Scientist: This site on NHP2-like protein 1 mixes exposed hydrophobic side chains with acidic and basic ones. How does a minibinder cover the greasy parts while satisfying the polar groups around them?

The target sequence is: MSEVEVNPKAYPLADAQLTKTLLDLVQQSCNYKQLRKGANEATKTLNRGIAEFIVMAADAEPLEIILHLPLLCEDKNVPYVFVRSKQALGRACGVSRPVIACSITIKEGSQLKPQIQSVQQAIERLLV

The starting binder is: NRLRREIERLERESREVRREIRNFLKKFGLYPDGEDGDDFDLAFNYDNYNPNDPEQRRLIEFIAESPYYQEKLAELYRLRREIHRLRRELRRQ

This is the structural model for those sequences.
């Protein structure tokens, strides 16, 4: 079944292949304790200057409840991206509820740094 | 270069529109205010948005239906898409 009703304000939207990479990175970030779950927690990491990048769900209802995050990311020069499903994002975060946003945080010496940088470059290409 | 100058002009316009949206959202506790990151809380916890709470519902519906907010968002998304198009064109040169 196609996922047809993506709000155009959920920009940039990851394609299917990038989504798989993003969700795997989110899960690994959780395992390395570099993940903050939730829109309020993501907002706090951006304000504190500890966010490496932000993943949001395009099917948040209503989407307007997270649209401050792209603005804040742009003000803080932090990459951001939407995936299609809050249920999938919740599973990647290791919780049994939907997650509408999460933040991968800065950690000095992180083993995840090469993967984070690769995904950041892929996200920048989406912004074309 | 003409493309670089046009991109810079659009980026300035984008920053202005973002500032306007930011100031609008701050009035309703929906955007961080100031440099106090550890103590900032939004007007409510978005992760626990309860549409059956009339106060939360009214706020979100007011914002979502505000003609001002919708106009500014539409302008911002138009600018973002045009900037990204021009950057793609610049990389092809």
């Amino acid at each position: 079944m196609s996922e047809v009703e993506v709000n155009p304000k959920a920009y940039p939207l990851a394609d299917a292949q990038l989504t798989k990479t993003l969700l795997d990175l989110v899960q690994q970030s959780c395992n390395y304790k570099q993940l903050r779950k939730g829109a309020n927690e993501a907002t706090k990491t951006l304000n504190r200057g500890i966010a490496e990048f932000i993943v949001m769900a395009a099917d948040a209802e209503p989407l307007e409840i997270i649209l401050h995050l792209p603005l804040l990311c742009e003000d803080k020069n932090v990459p951001y991206v939407f995936v299609r499903s809050k249920q999938a994002l919740g599973r990647a975060c290791g919780v049994s509820r939907p997650v509408i946003a999460c933040s991968i945080t800065i950690k000095e010496g992180s083993q995840l740094k090469p993967q984070i940088q690769s995904v950041q470059q892929a996200i920048e290409r989406l912004l074309v | 270069n003409r493309l670089r100058r046009e991109i810079e002009r659009l980026e300035r316009e984008s920053r202005e529109v973002r500032r306007e949206i930011r100031n609008f959202l701050k009035k309703f506790g929906l955007y961080p205010d100031g440099e106090d990151g550890d103590d900032f809380d939004l007007a409510f916890n978005y992760d626990n948005y309860n549409p059956n709470d009339p106060e939360q519902r009214r706020l979100i519906e007011f914002i979502a239906e505000s003609p001002y907010y919708q106009e500014k968002l539409a302008e911002l998304y138009r600018l973002r898409r045009e900037i990204h198009r021009l950057r793609r064109e610049l990389r092809r040169q």

Colleague: It lays helix 1 against target H68, L71, E74 and D75, runs a long loop past target A39 and N40, and sets helix 3 beside target K9 and Y11. All structures and outcomes here are computed, not measured.

Scientist: Binder D47, in the loop, rests on target G38 and A39 and hydrogen-bonds to the backbone of target A39 and N40. What does D47→M do?

Colleague: Predicted affinity falls sharply, and the binder cannot be placed reliably. Target A39 and N40 begin a helix, where backbone NH groups welcome a carboxylate, and methionine is probably a poor substitute.

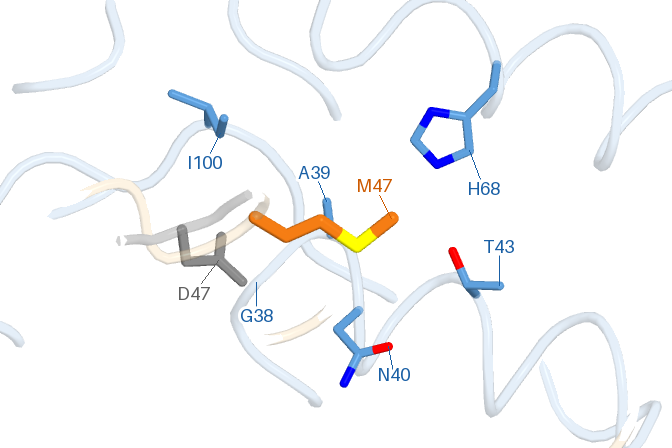
D47→M near target G38, A39 and N40, with the old side chain gray, the new one orange and target residues blue. Each close-up shows one of several predicted models, with close polar atoms joined by dashes; the description keeps to bonds found in a majority of the models.

Scientist: In helix 3, binder R80 forms a salt bridge with target E74. And R80→M?

Colleague: It ranks about level, so the starting design remains the baseline. Methionine leans on target Y11, perhaps offsetting the lost bridge.

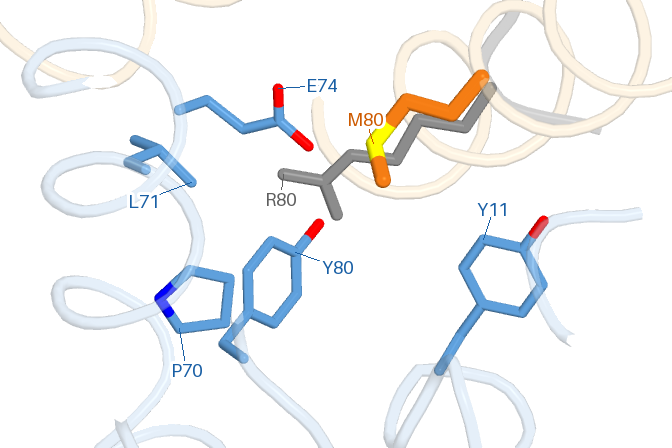
R80→M with target Y11 and E74.

Scientist: Suppose D47→H puts a polar ring where aspartate meets the target backbone?

Colleague: That comes out far behind in the prediction, with no trustworthy binding arrangement. Histidine can form hydrogen bonds, but likely lacks the shape and charge for this spot.

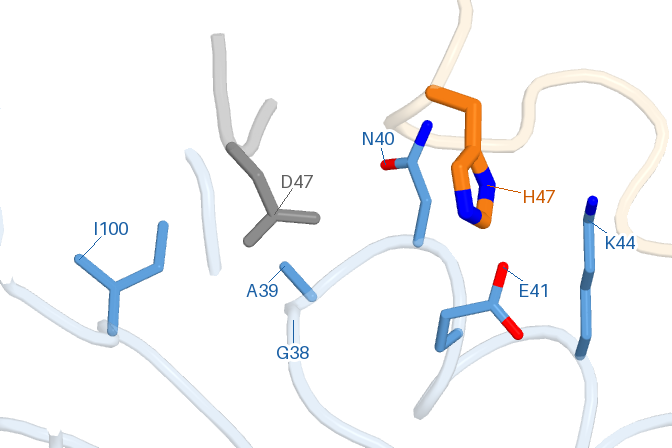
D47→H overlaid on the earlier pose, near target G38, A39 and N40.

Scientist: Binder Y69, in helix 3, only grazes target E64 and L67. What about Y69→N?

Colleague: Predicted affinity hardly moves. Asparagine makes no lasting contact, and elsewhere the salt bridge to target R48 passes from binder D38 to D39. The ring seems to contribute little.

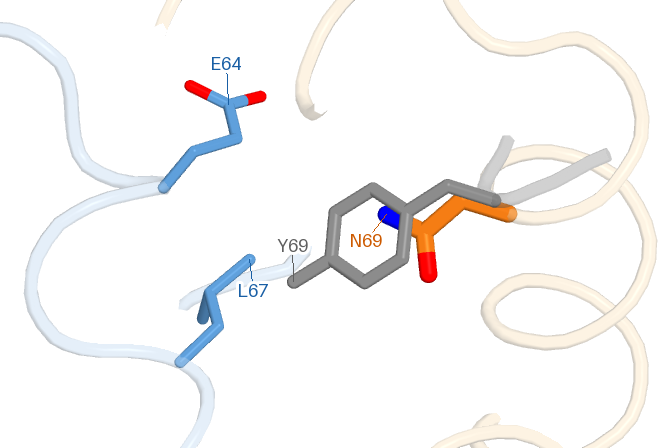
Y69→N with target E64 and L67.

Scientist: Binder F44, in the loop, just brushes target N40. How does F44→E fare?

Colleague: It scores far below the baseline, and its placement is uncertain. That faint contact doesn't explain the drop; phenylalanine might support the loop's own shape.

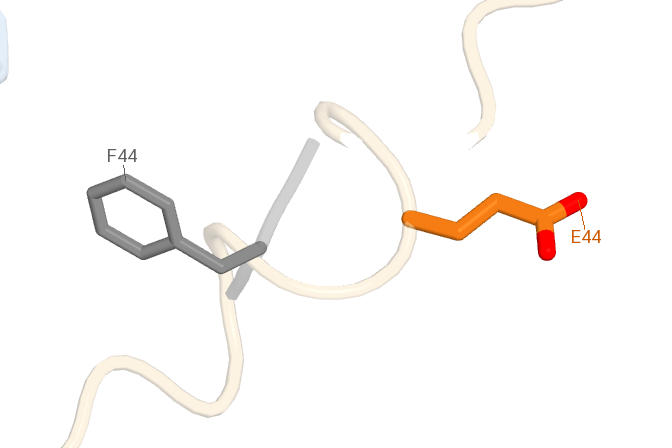
F44→E overlaid on the earlier pose.

Scientist: On helix 3, binder H84 hydrogen-bonds to target Y11 and touches target L127 and V128. Does H84→L matter?

Colleague: The ranking is essentially unchanged. Leucine sits against target Y11 and L127, suggesting that nonpolar contact can stand in for the hydrogen bond.

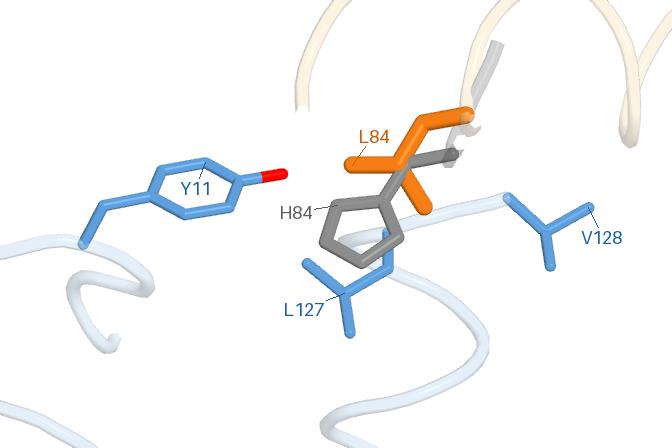
H84→L with target Y11, L127 and V128.

Scientist: What if D47→I replaces the aspartate beside target G38, A39 and N40 with a branched hydrocarbon?

Colleague: The variant ranks much lower, and no dependable complex emerges. Isoleucine's side chain cannot accept the backbone hydrogen bonds, which is the likely cost.

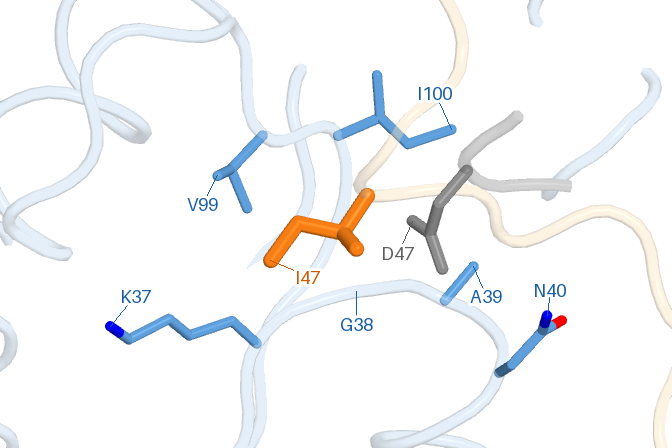
D47→I with target G38, A39 and N40.

Scientist: Binder N45, also in the loop, scarcely reaches target N40. What follows from N45→D?

Colleague: Predicted affinity rises greatly, and this becomes the baseline. The aspartate hydrogen-bonds to target N40, while binder Y46, Y49 and R18 gain contact with target N40, I65 and L71, respectively. A charged acceptor may hold the target's amide better and settle the loop.

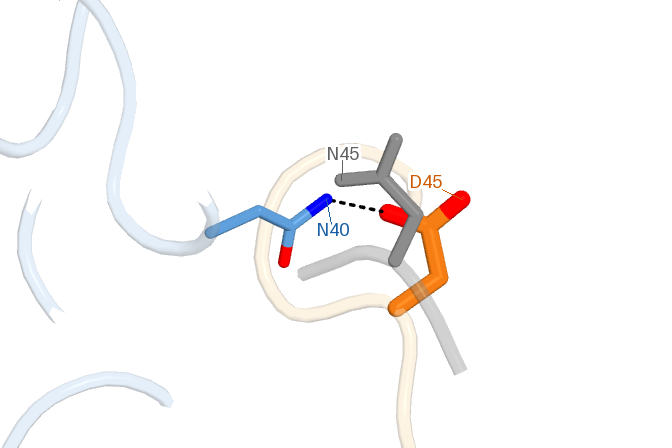
N45→D with target N40.

Scientist: Binder P32, earlier in the loop, lies against target T43 and L72. How does adding P32→V go?

Colleague: It scores below the new baseline. Valine keeps no regular contact, and binder D45 loses its bond to target N40. Proline's rigid ring probably helps position the loop.

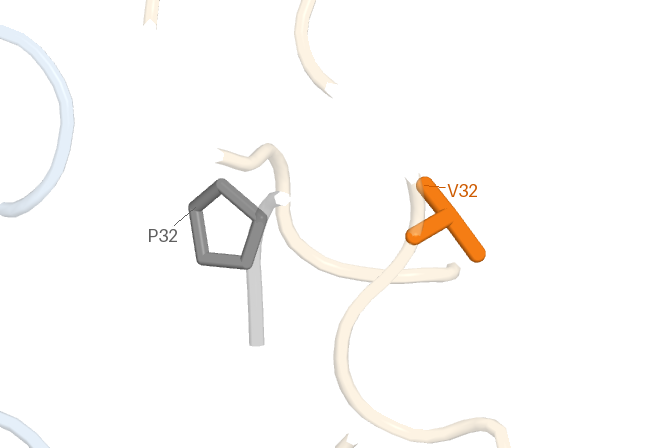
P32→V, with the old binder overlaid on the new pose.

Scientist: Binder D47 now has a further hydrogen bond to target N40, besides those to the backbone. What about D47→S, small and polar?

Colleague: It comes out well behind in the prediction, by a large margin. Serine merely skims target G38, and the bond from binder D45 to target N40 disappears. A short, neutral hydroxyl apparently cannot replace the carboxylate either.

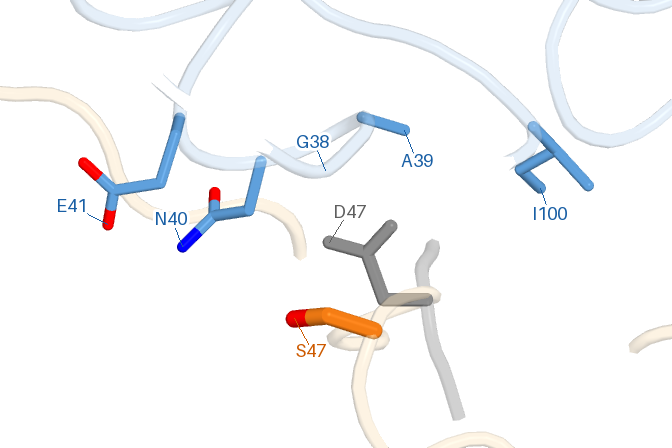
D47→S with target G38, A39 and N40.

Scientist: Its neighbor Y46 touches target A39, N40, I65 and H68, and its backbone hydrogen-bonds to that N40. And Y46→L?

Colleague: Roughly a tie in the prediction, so tyrosine stays. Leucine still covers target A39 and I65, while binder L42 picks up target H68. That may compensate for losses, including binder D45's hydrogen bond.

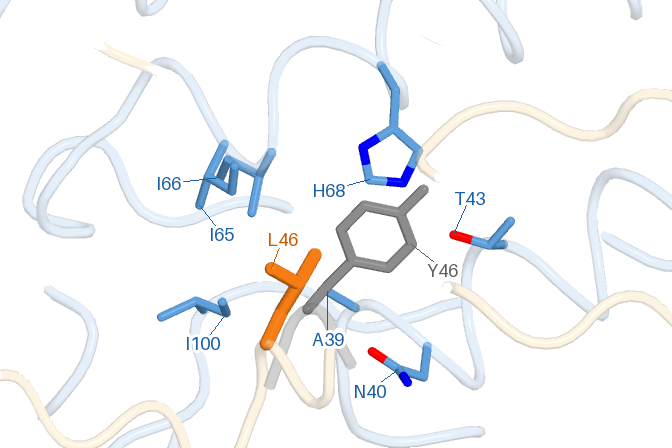
Y46→L with target A39, N40, I65 and H68.

Scientist: Binder Y31, in the loop, covers target L71 and L72 and hydrogen-bonds to target D75. What happens with Y31→K?

Colleague: Predicted affinity falls steeply. Lysine finds no stable partner, the binder shifts, and binder R18 loses its salt bridge to target E74. A positive charge seems a poor trade for a ring against those leucines.

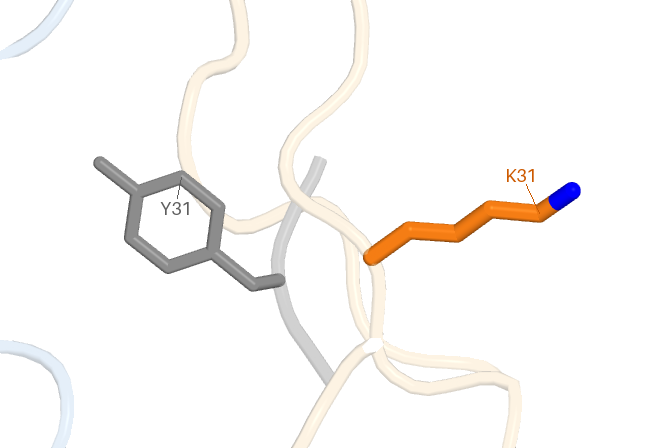
Y31→K, with the old binder overlaid on the new pose.

Scientist: In helix 1, binder R18 touches target L71 and E74 and forms salt bridges with target E74 and D75. Where does R18→Y rank?

Colleague: Far lower. Tyrosine keeps the packing and hydrogen-bonds to target E74, but cannot form salt bridges. This acidic patch appears to need the positive charge.

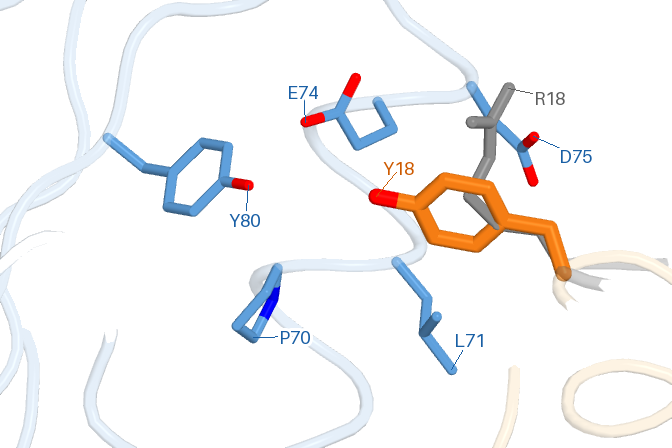
R18→Y with target L71, E74 and D75.

Scientist: And Y31→L, at the tyrosine that meets target L71, L72 and D75?

Colleague: That mutation scores below the baseline. Leucine touches target H68 and L72, but the hydrogen bond to target D75 is gone. Its milder loss compared with lysine suggests that hydrophobic contact does part of tyrosine's job.

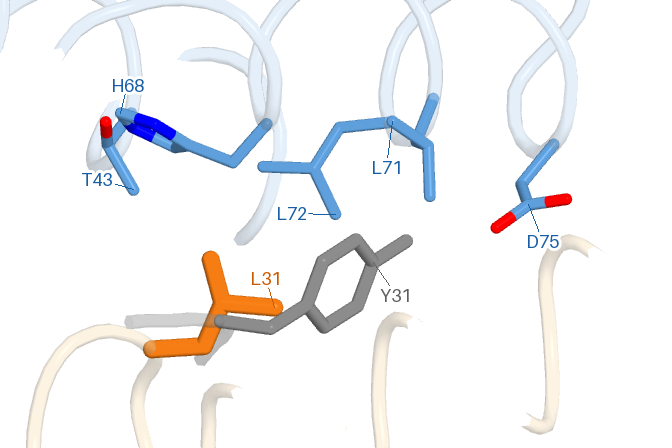
Y31→L with target H68, L71, L72 and D75.

Scientist: Binder A43 is a loop residue with no consistent target contact. What does A43→R bring?

Colleague: It comes out ahead in the prediction and joins N45→D in the baseline. Arginine has no consistent contact either, although binder H84 gains packing and a hydrogen bond with target Y11. The contacts don't readily explain the gain, which may be indirect.

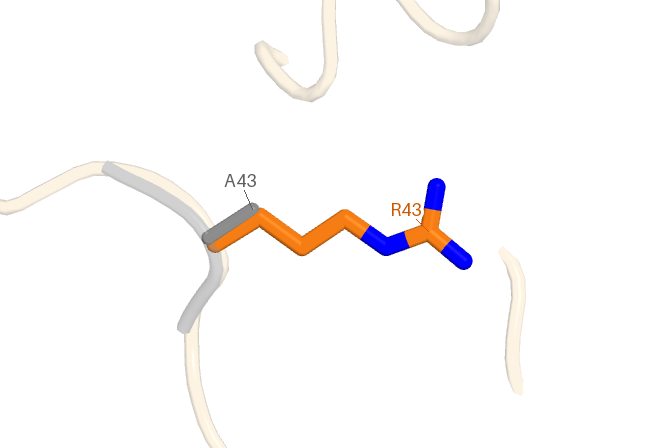
A43→R in close-up.

Scientist: Binder R58, in helix 2, also lacks a regular target partner. What of the charge reversal R58→D?

Colleague: Predicted affinity stays about the same, and the baseline stands. Aspartate doesn't engage the target either, so charge here probably matters little.

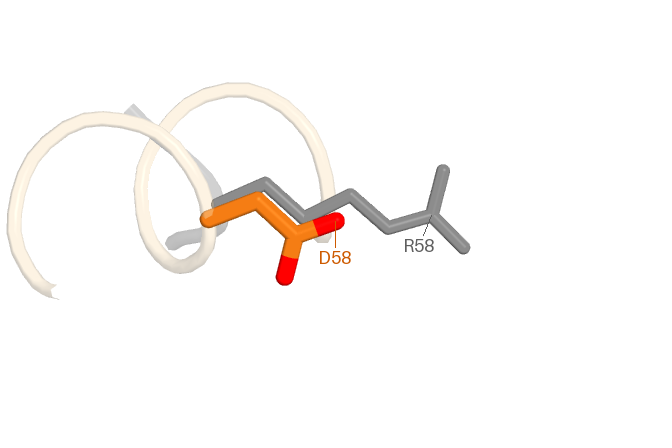
R58→D in close-up.

Scientist: What does P32→H do where proline meets target T43 and L72?

Colleague: It ranks far lower. Histidine makes no sustained contact, binder Y31 lets go of target L72 and D75, and binder L25 leaves target H68. As with valine, removing proline plausibly misplaces the loop.

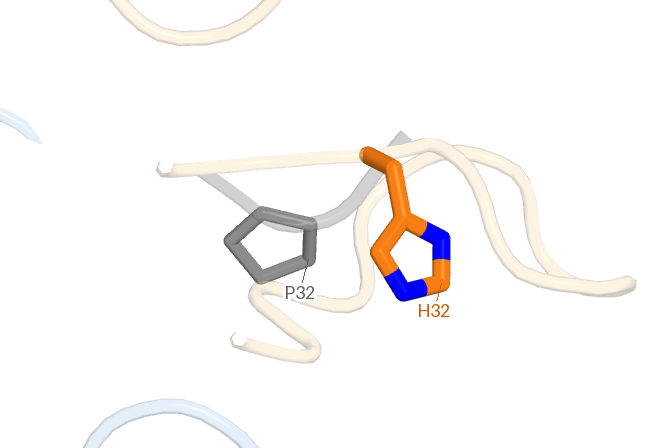
P32→H, with the old binder overlaid on the new pose.

Scientist: Which design is best overall?

Colleague: The one carrying N45→D/A43→R, which ranks far higher than the start and has a confidently predicted interface. Its sequence is: NRLRREIERLERESREVRREIRNFLKKFGLYPDGEDGDDFDLRFDYDNYNPNDPEQRRLIEFIAESPYYQEKLAELYRLRREIHRLRRELRRQ

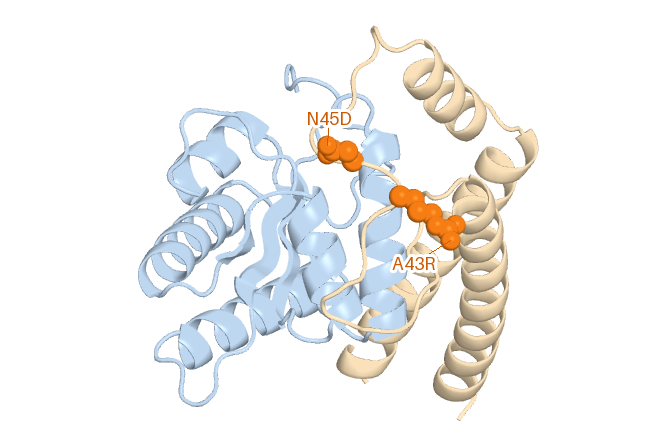
The final complex, with the target pale blue, the binder pale orange and the side chains from N45→D/A43→R as orange spheres.

Scientist: So what does this target want from a binder?

Colleague: The predictions favor aspartates at binder positions 47 and 45, the first meeting the backbone of target A39 and N40, the second bonding to target N40. They favor arginine at binder 18 against target E74 and D75, tyrosine at binder 31 spanning target L72 and D75, and proline at binder 32 against target T43 and L72. Binder F44 and R43 are preferred too, for less clear reasons.

Binder positions 46, 80 and 84 tolerate the hydrophobic replacements tried, and 58 and 69 the polar ones. The predictions argue against removing the carboxylate at binder 47, the charge at 18, the tyrosine at 31 or the proline at 32, and against glutamate at 44, even though that position makes little contact with the target.